The target was 3-dehydroquinate dehydratase from Bacillus cereus: MKKVLLVNGPNLNRLGVREVNVYGKGTLATLEADMKQEAETMGVELECFQSNHEGAIIDRIHEAEDIYEGIILNPGAFTHYSYAIRDAIASISIPVIEVHISNIHQRESFRHESVTAAVCAGQIVGFGFYGYKLALFALMEKLREA

The starting binder was an antibody Fv, numbered sequentially along each chain: VH: QVQLQESGPGLVKPSETLSLTCTVSGFSVSDAELHWVRQAPGKGLEWLGVIDGDGETIYNTPFTSRLTISVDTSKNQFSLKLSSVTAADTAVYYCARMKDDAFDHWGQGTLVTVSS VL: EIVLTQSPDFQSVTPKEKVTITCRASQSVKKYLHWYQQKPDQSPKLLIKHATTLQSGIPSRFSGSGSGTDFTLTINSLEAEDAATYYCQQTSKALLTFGQGTKLEIK

Backbone model:
Amino acid sequence: MKKVLLVNGPNLNRLGVREVNVYGKGTLATLEADMKQEAETMGVELECFQSNHEGAIIDRIHEAEDIYEGIILNPGAFTHYSYAIRDAIASISIPVIEVHISNIHQRESFRHESVTAAVCAGQIVGFGFYGYKLALFALMEKLREA
Amino acid sequence: QVQLQESGPGLVKPSETLSLTCTVSGFSVSDAELHWVRQAPGKGLEWLGVIDGDGETIYNTPFTSRLTISVDTSKNQFSLKLSSVTAADTAVYYCARMKDDAFDHWGQGTLVTVSS
Amino acid sequence: EIVLTQSPDFQSVTPKEKVTITCRASQSVKKYLHWYQQKPDQSPKLLIKHATTLQSGIPSRFSGSGSGTDFTLTINSLEAEDAATYYCQQTSKALLTFGQGTKLEIK
Repeated sequence: MKKVLLVNGPNLNRLGVREVNVYGKGTLATLEADMKQEAETMGVELECFQSNHEGAIIDRIHEAEDIYEGIILNPGAFTHYSYAIRDAIASISIPVIEVHISNIHQRESFRHESVTAAVCAGQIVGFGFYGYKLALFALMEKLREA
Repeated sequence: QVQLQESGPGLVKPSETLSLTCTVSGFSVSDAELHWVRQAPGKGLEWLGVIDGDGETIYNTPFTSRLTISVDTSKNQFSLKLSSVTAADTAVYYCARMKDDAFDHWGQGTLVTVSS
Repeated sequence: EIVLTQSPDFQSVTPKEKVTITCRASQSVKKYLHWYQQKPDQSPKLLIKHATTLQSGIPSRFSGSGSGTDFTLTINSLEAEDAATYYCQQTSKALLTFGQGTKLEIK
């Protein structure tokens, strides 16, 4: 059975406070449960990890290479300035798909650049929680082609 | 009408924590990119960091170990804490709203002096 | 980190003269360069955003130009009230930065 890691970065453990009007009351726990259910229908084991700490995310990315076939990553604010996470992604051989709930290109100008996207297999922005399911589908297609 | 106002102690002792609050009216803190900027006497503007409505923060490099910015949506406020202050942290502290990529509204500024 | 270098640091000017202040970025900031005016004991005030867009309520004697790395703020006919310090700021990339400032005084 293929294994996939879902990583959520800083402040994503606070989901559900601001998103009620767009997605209903969604929490990190409900996102993780929905994603595990979707993975199960595809015959995939999904494990979930969230941290506000750059070093913890880096360590988990390094460990993931030997355990999982791919990573779905929402780096949160680290997207825009963490070359350390960029380097961690570049150092592993399994594909990483970057996800953002919002369309970062509609936000303020300093949020338009992702320093991590160039070392990812792809990027999905602006589809809310559904973007995570899109990332899983995209990742599984990448793994089938390999 | 959009307004921001800084509040907090004007005098802080070395090694202690500087703590300021920005009270916002005319918009919700949950809908904005909110920044802290400071200016040492006779010096230029120095960006400290930003918080968005989700509580997501980015801090300027010199401050990453000492700075905490937080938001209180129920009070329509956001705040700054700077730990382990020295005389070098003496400055006027401004809160500012970012709209369309620029700081269109600023607070009046509050002078914080770090002195024993 | 993007460094913004303003020129000159200081200028003493005569009313009615044309004044030009430059801001040079260490790497491209595209159009994401903004200008602020700060009078003594006051908060900064946004003059121009996105290099060229004059803000509501700002006199038309102010204009901005440039893109990429080289930017200019122009005051076409200086008035006494324009004595202030002027800052450029980039918002193209996180971590945001300001120029060091240009102080204008009236002769």

The site on the target included four arginines (R14, R18, R107 and R111), the aromatic residues Y81 and F110, and polar or acidic residues such as N11, S102, E108, S109 and E113. All structures and outcomes described here were computed, and none was tested in the laboratory. Each step was compared with the parent, meaning the best design up to that point.

Step 1 made three substitutions in CDR-H2: D to E at VH position 54, G to D at 55 and E to D at 56. Predicted binding was essentially unchanged, and the parent was kept. VH D55 gained a salt bridge to target R14, but the bridges from VH E33 to target R107 and from VH D52 to target R111 disappeared. The gains and losses may have cancelled.

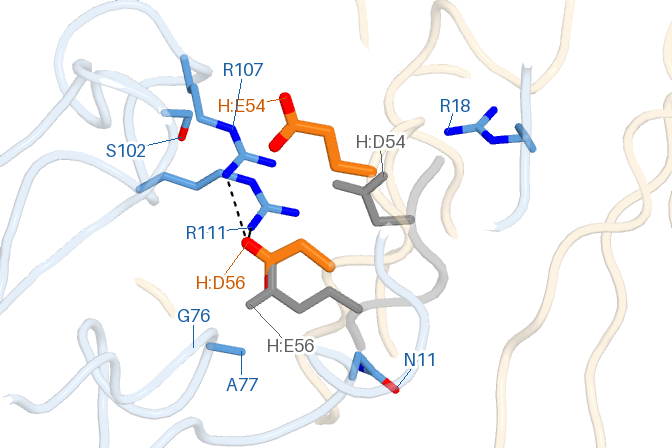
VH D to E at 54 and E to D at 56 near target R18, R107 and R111, with old side chains gray, new ones orange and target residues blue. These views use one predicted model apiece and draw its polar contacts as dashes; the text follows the consensus of the predictions, so the two can differ.

Step 2 combined G to P at VH position 53 with G to D at 55. The variant ranked higher and became the parent. In a shifted pose, VH P53 lay against target R107, while VH D55 and D54 formed salt bridges with target R18 and R107, respectively. Replacing two glycines may have stiffened the loop while adding a complementary charge, although the two effects could not be separated.

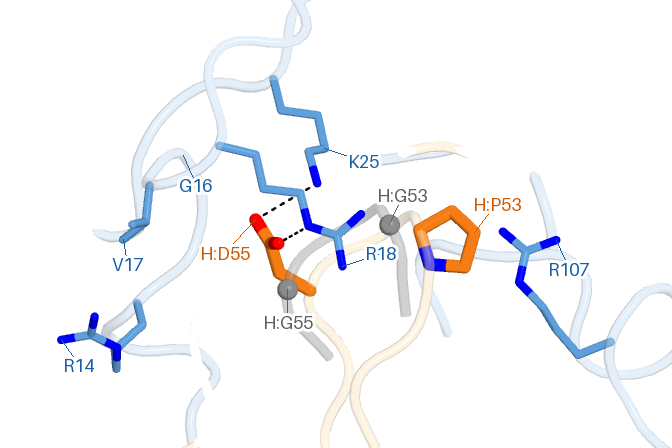
VH G to P at 53 and G to D at 55 near target R14, R18 and R107, with the old binder laid onto the new pose.

In step 3, D to E at VH position 54 and E to D at 56 greatly reduced predicted binding and were discarded. Both new side chains paired with target R107, while VH E33 lost its packing against target R111 and came near the like charge of target E108. Since net charge was conserved, the placement of the carboxylates probably mattered.

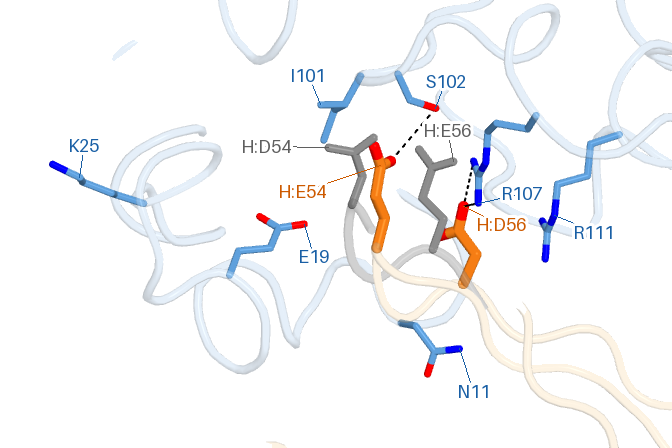
VH D to E at 54 and E to D at 56, with target S102, R107 and R111.

Step 4 introduced E to D at VH position 33, M to E at VH 98 and A to G at VL 94. It scored far below the parent. No reliable binding arrangement emerged, so only the old contacts offered clues. VH E33 had formed a salt bridge with target R111, and VH M98 had rested against target E108 and F110, where a carboxylate would plausibly be unwelcome.

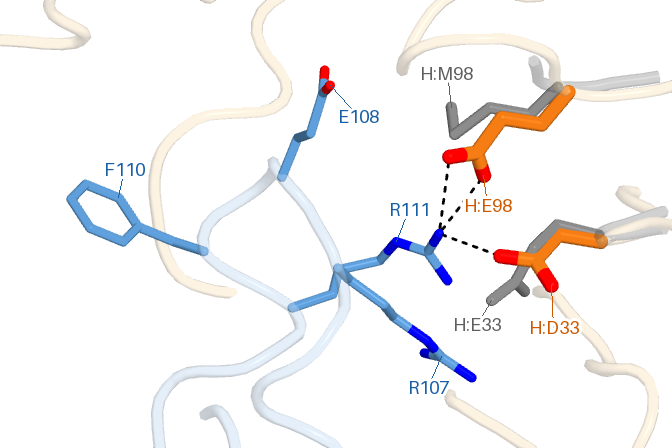
VH E to D at 33 and M to E at 98, with target E108, F110 and R111.

Step 5, K to H at VL position 93 in CDR-L3, ranked level with the parent and was not retained. The lysine had made a salt bridge with target E113, which the histidine only grazed. That ion pair apparently contributed little, or small adjustments elsewhere made up for it.

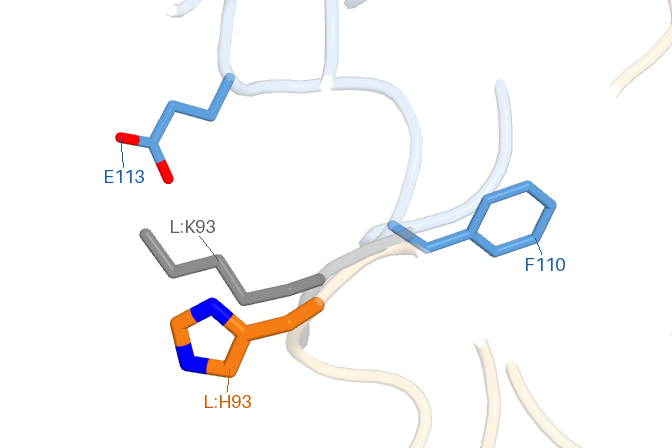
VL K to H at 93, beside target F110 and E113.

Step 6 brought together D to G at VH position 52, E to D at VH 56 and K to N at VL 31. Predicted binding improved slightly, and all three were carried forward. VH G52 kept a backbone hydrogen bond to target R18 but gave up the salt bridges to target R107 and R111. VH D56 took these over, and VH E33 regained its bridge to target R107. Removing one acid may have relieved crowding among those remaining. VL position 31 had no persistent contact in either form.

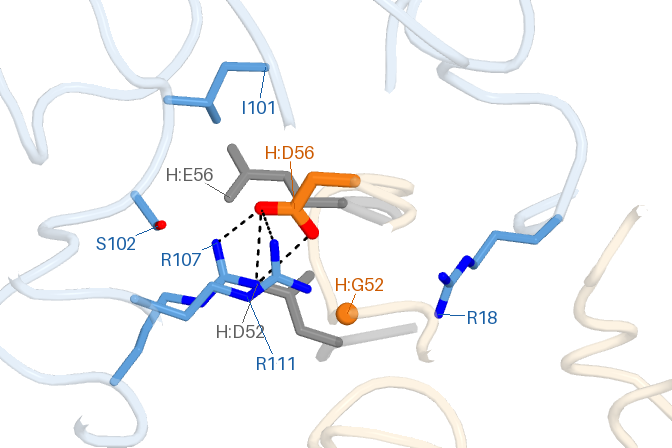
VH D to G at 52 and E to D at 56, with target R18, R107 and R111.

In step 7, P to D at VH position 53 left predicted binding about the same, so the proline stayed. Both residues merely brushed target R18 and R107. An extra negative charge near arginines seemed to offer little when it formed no salt bridge.

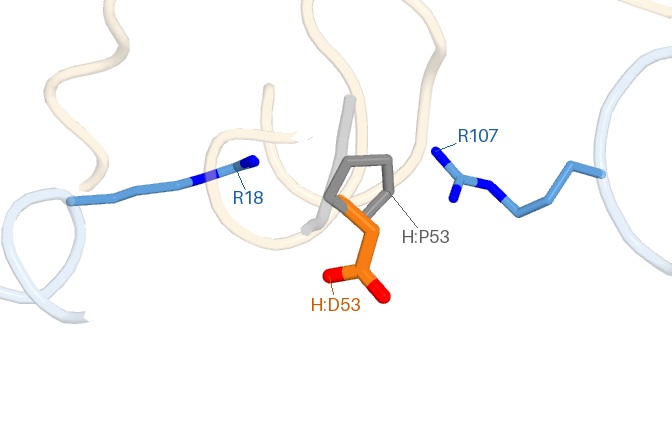
VH P to D at 53, near target R18 and R107.

Step 8 changed V to E at VH position 29, P to W at 53 and D to K at 55. The variant ranked lower. VH W53 packed against target S102, and VH E29 found no steady partner. VH K55 lost the aspartate's salt bridge to target R18 and its backbone hydrogen bond to target N11. Reversing a charge beside an arginine was a likely cost, though it was not tested alone.

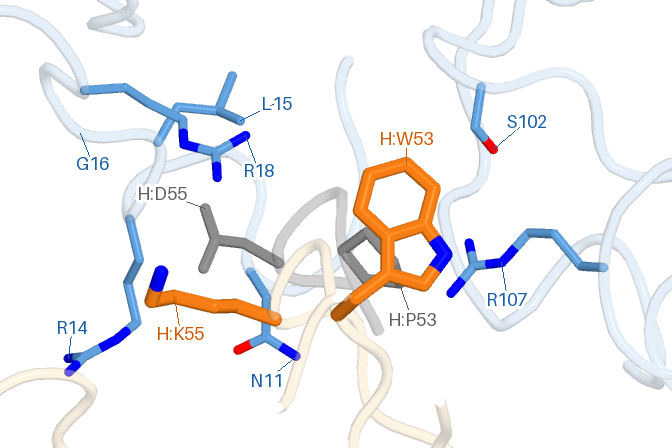
VH P to W at 53 and D to K at 55, with target N11, R18 and S102.

With I to W at VH position 58, step 9 scored below the parent. The isoleucine had touched target A77, H80, Y81, F110 and R111. Tryptophan kept all but R111, and VH H35 lost contact with target F110. This largely aromatic patch appeared to accommodate a compact, branched side chain better than a bulky ring system.

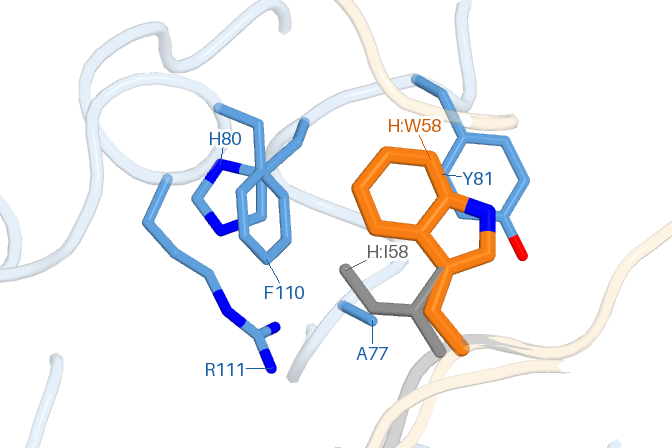
VH I to W at 58, among target A77, H80, Y81, F110 and R111.

Step 10 made the single substitution D to E at VH position 54. Predicted binding improved, giving a new parent. The glutamate kept a hydrogen bond to target S102 and the salt bridge to target R107, although it packed less against target I101 and S102. Its neighbor VH D55 gained a bridge to target R14 and moved clear of the like charge of target E19. The longer side chain may have let the loop settle more favorably. The same substitution had been part of steps 1 and 3, which brought no gain, so its value probably depended on its neighbors.

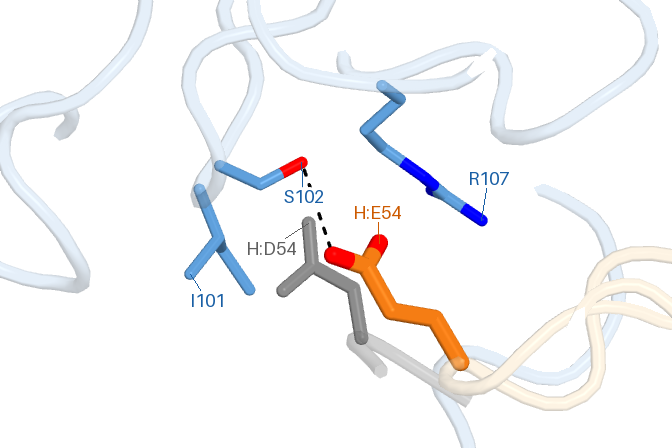
VH D to E at 54, with target I101, S102 and R107.

Step 11 combined D to N at VH position 101, T to L at VL 91 and L to W at VL 96. It ranked far lower. VL T91 had hydrogen bonded to target S109 and the backbone of target F110, whereas leucine offered only packing against F110. VH N101 lost the bond to the target S109 backbone, and VL W96 still touched target F110. Larger residues may have disrupted a closely fitted polar network.

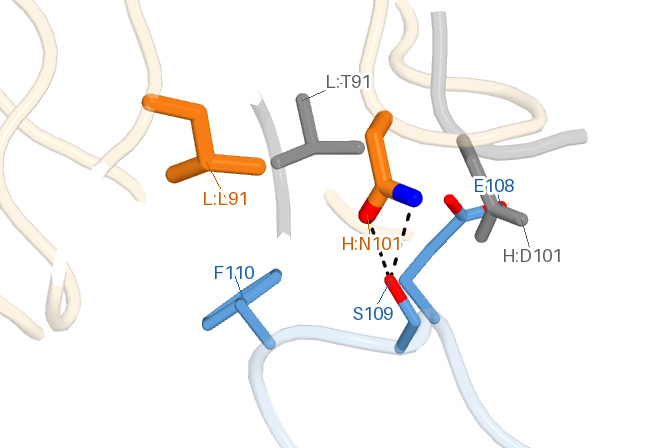
VH D to N at 101 and VL T to L at 91, with target E108, S109 and F110.

In step 12, G to D at VH position 52 and S to N at VL 92 sharply reduced predicted binding. The restored VH D52 again bridged target R107 and R111, but VH E33 lost its bridge to target R107 and VH E54 its hydrogen bond to target S102. VL position 92 remained peripheral. As in step 3, VH D52 alongside E54 and D56 may have left too many acids competing for the same arginines, though the VL substitution could not be excluded as a cause.

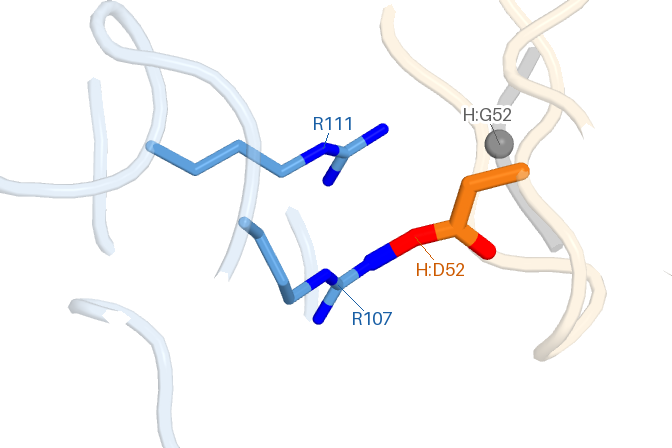
VH G to D at 52, beside target R107 and R111.

Step 13 paired D to Y at VH position 101 with A to S at VL 94, and scored below the parent. The tyrosine lay against target E108, S109 and H112 but lacked the aspartate's hydrogen bonds to S109. VL S94 bonded to the target H80 backbone, while VL T91 lost its backbone bond to target F110. The new contacts seemingly did not repay the lost ones.

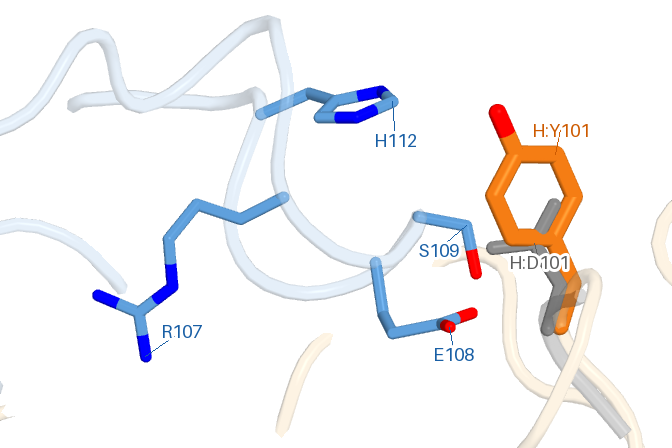
VH D to Y at 101, with target E108, S109 and H112.

Step 14 introduced V to L at VH position 50, E to N at VH 54 and A to Y at VL 94. The variant ranked far lower and could not be placed reliably on the target. In the parent, VH V50 had touched target F110, VL A94 had touched target Y81, and VH E54 had paired with target R107. Added bulk, lost charge or both could have been responsible.

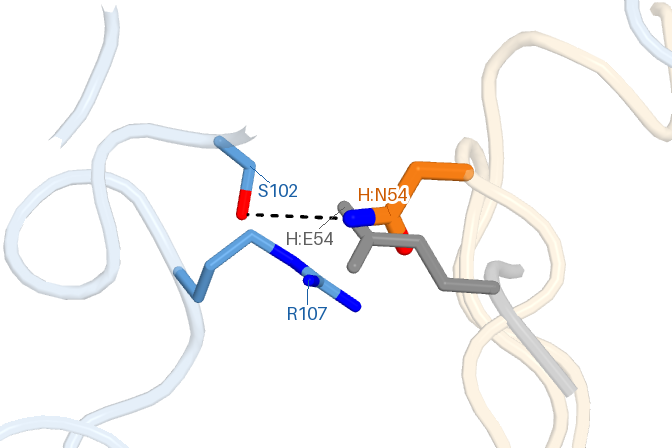
VH E to N at 54, with target S102 and R107.

In step 15, the substitutions were H to Y at VH position 35 and D to W at 55. Predicted binding was greatly reduced. VH Y35 still contacted target F110, and VH W55 still lay against target N11, R14 and R18, but the salt bridges to both arginines were gone. This suggested that packing could not replace charge at VH 55, although the tyrosine may also have contributed.

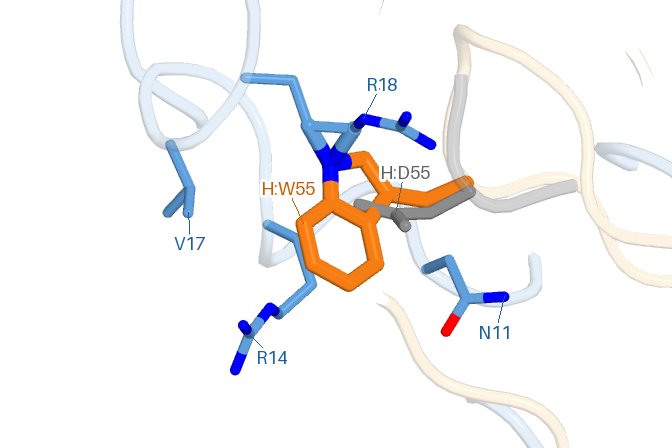
VH D to W at 55, among target N11, R14 and R18.

Step 16 changed N to K at VL position 31 and Y to V at VL 32, both in CDR-L1. It scored slightly above the parent and was kept. The valine rested against target S109 as the tyrosine had, and the restored lysine made no lasting contact. A few interactions elsewhere were lost, so the contacts did not explain the gain.

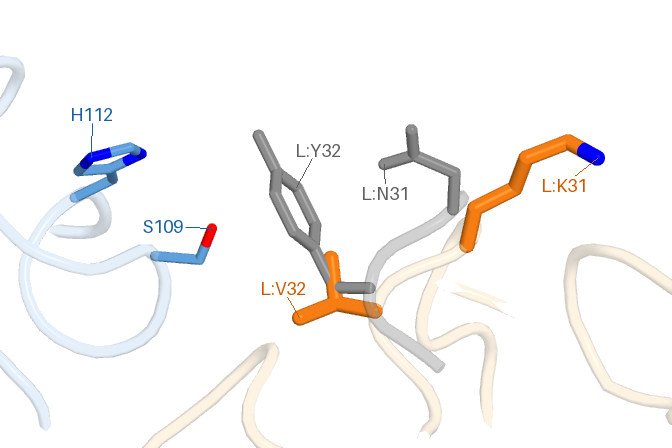
VL N to K at 31 and Y to V at 32, near target S109 and H112.

The design from step 16 was the best overall: VH: QVQLQESGPGLVKPSETLSLTCTVSGFSVSDAELHWVRQAPGKGLEWLGVIGPEDDTIYNTPFTSRLTISVDTSKNQFSLKLSSVTAADTAVYYCARMKDDAFDHWGQGTLVTVSS VL: EIVLTQSPDFQSVTPKEKVTITCRASQSVKKVLHWYQQKPDQSPKLLIKHATTLQSGIPSRFSGSGSGTDFTLTINSLEAEDAATYYCQQTSKALLTFGQGTKLEIK

It ranked far above the starting antibody, and its interface was predicted with confidence. It differed from the start in carrying G52, P53, E54, D55 and D56 in VH, and V32 in VL.

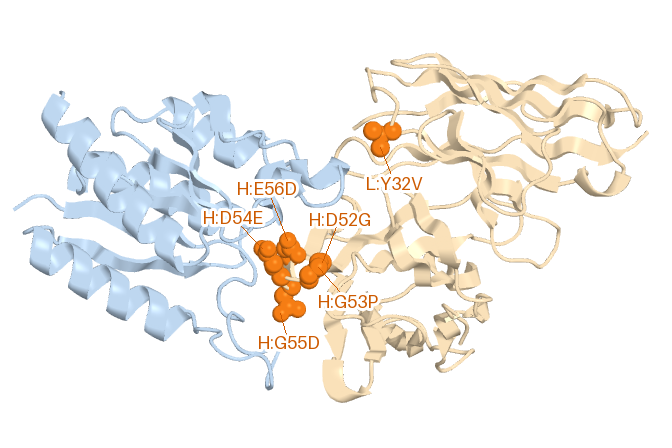
The final complex, with the target pale blue, the binder pale orange and side chains that differ from the start as orange spheres.

For this target, the predictions favored carefully spaced acids facing the arginines: VH D55 for target R14 and R18, VH E54 for target R107, and VH E33 and D56 for target R107 and R111, with glycine at VH 52. Around target F110, they favored hydrophobic side chains of moderate size, namely VH V50, I58 and M98 and VL L96. Along target E108 to F110, they favored the small hydrogen-bonding residues VH D101 and VL T91. VH 53 and VL 93 each tolerated a substitution.

The predictions disfavored tryptophan at VH 58. Less certainly, because these substitutions came in groups, they also argued against returning an acid to VH 52 in the finished loop, removing the negative charge at VH 54 or 55, adding charge or bulk beside target F110, and trading the hydrogen bonds to target S109 for packing.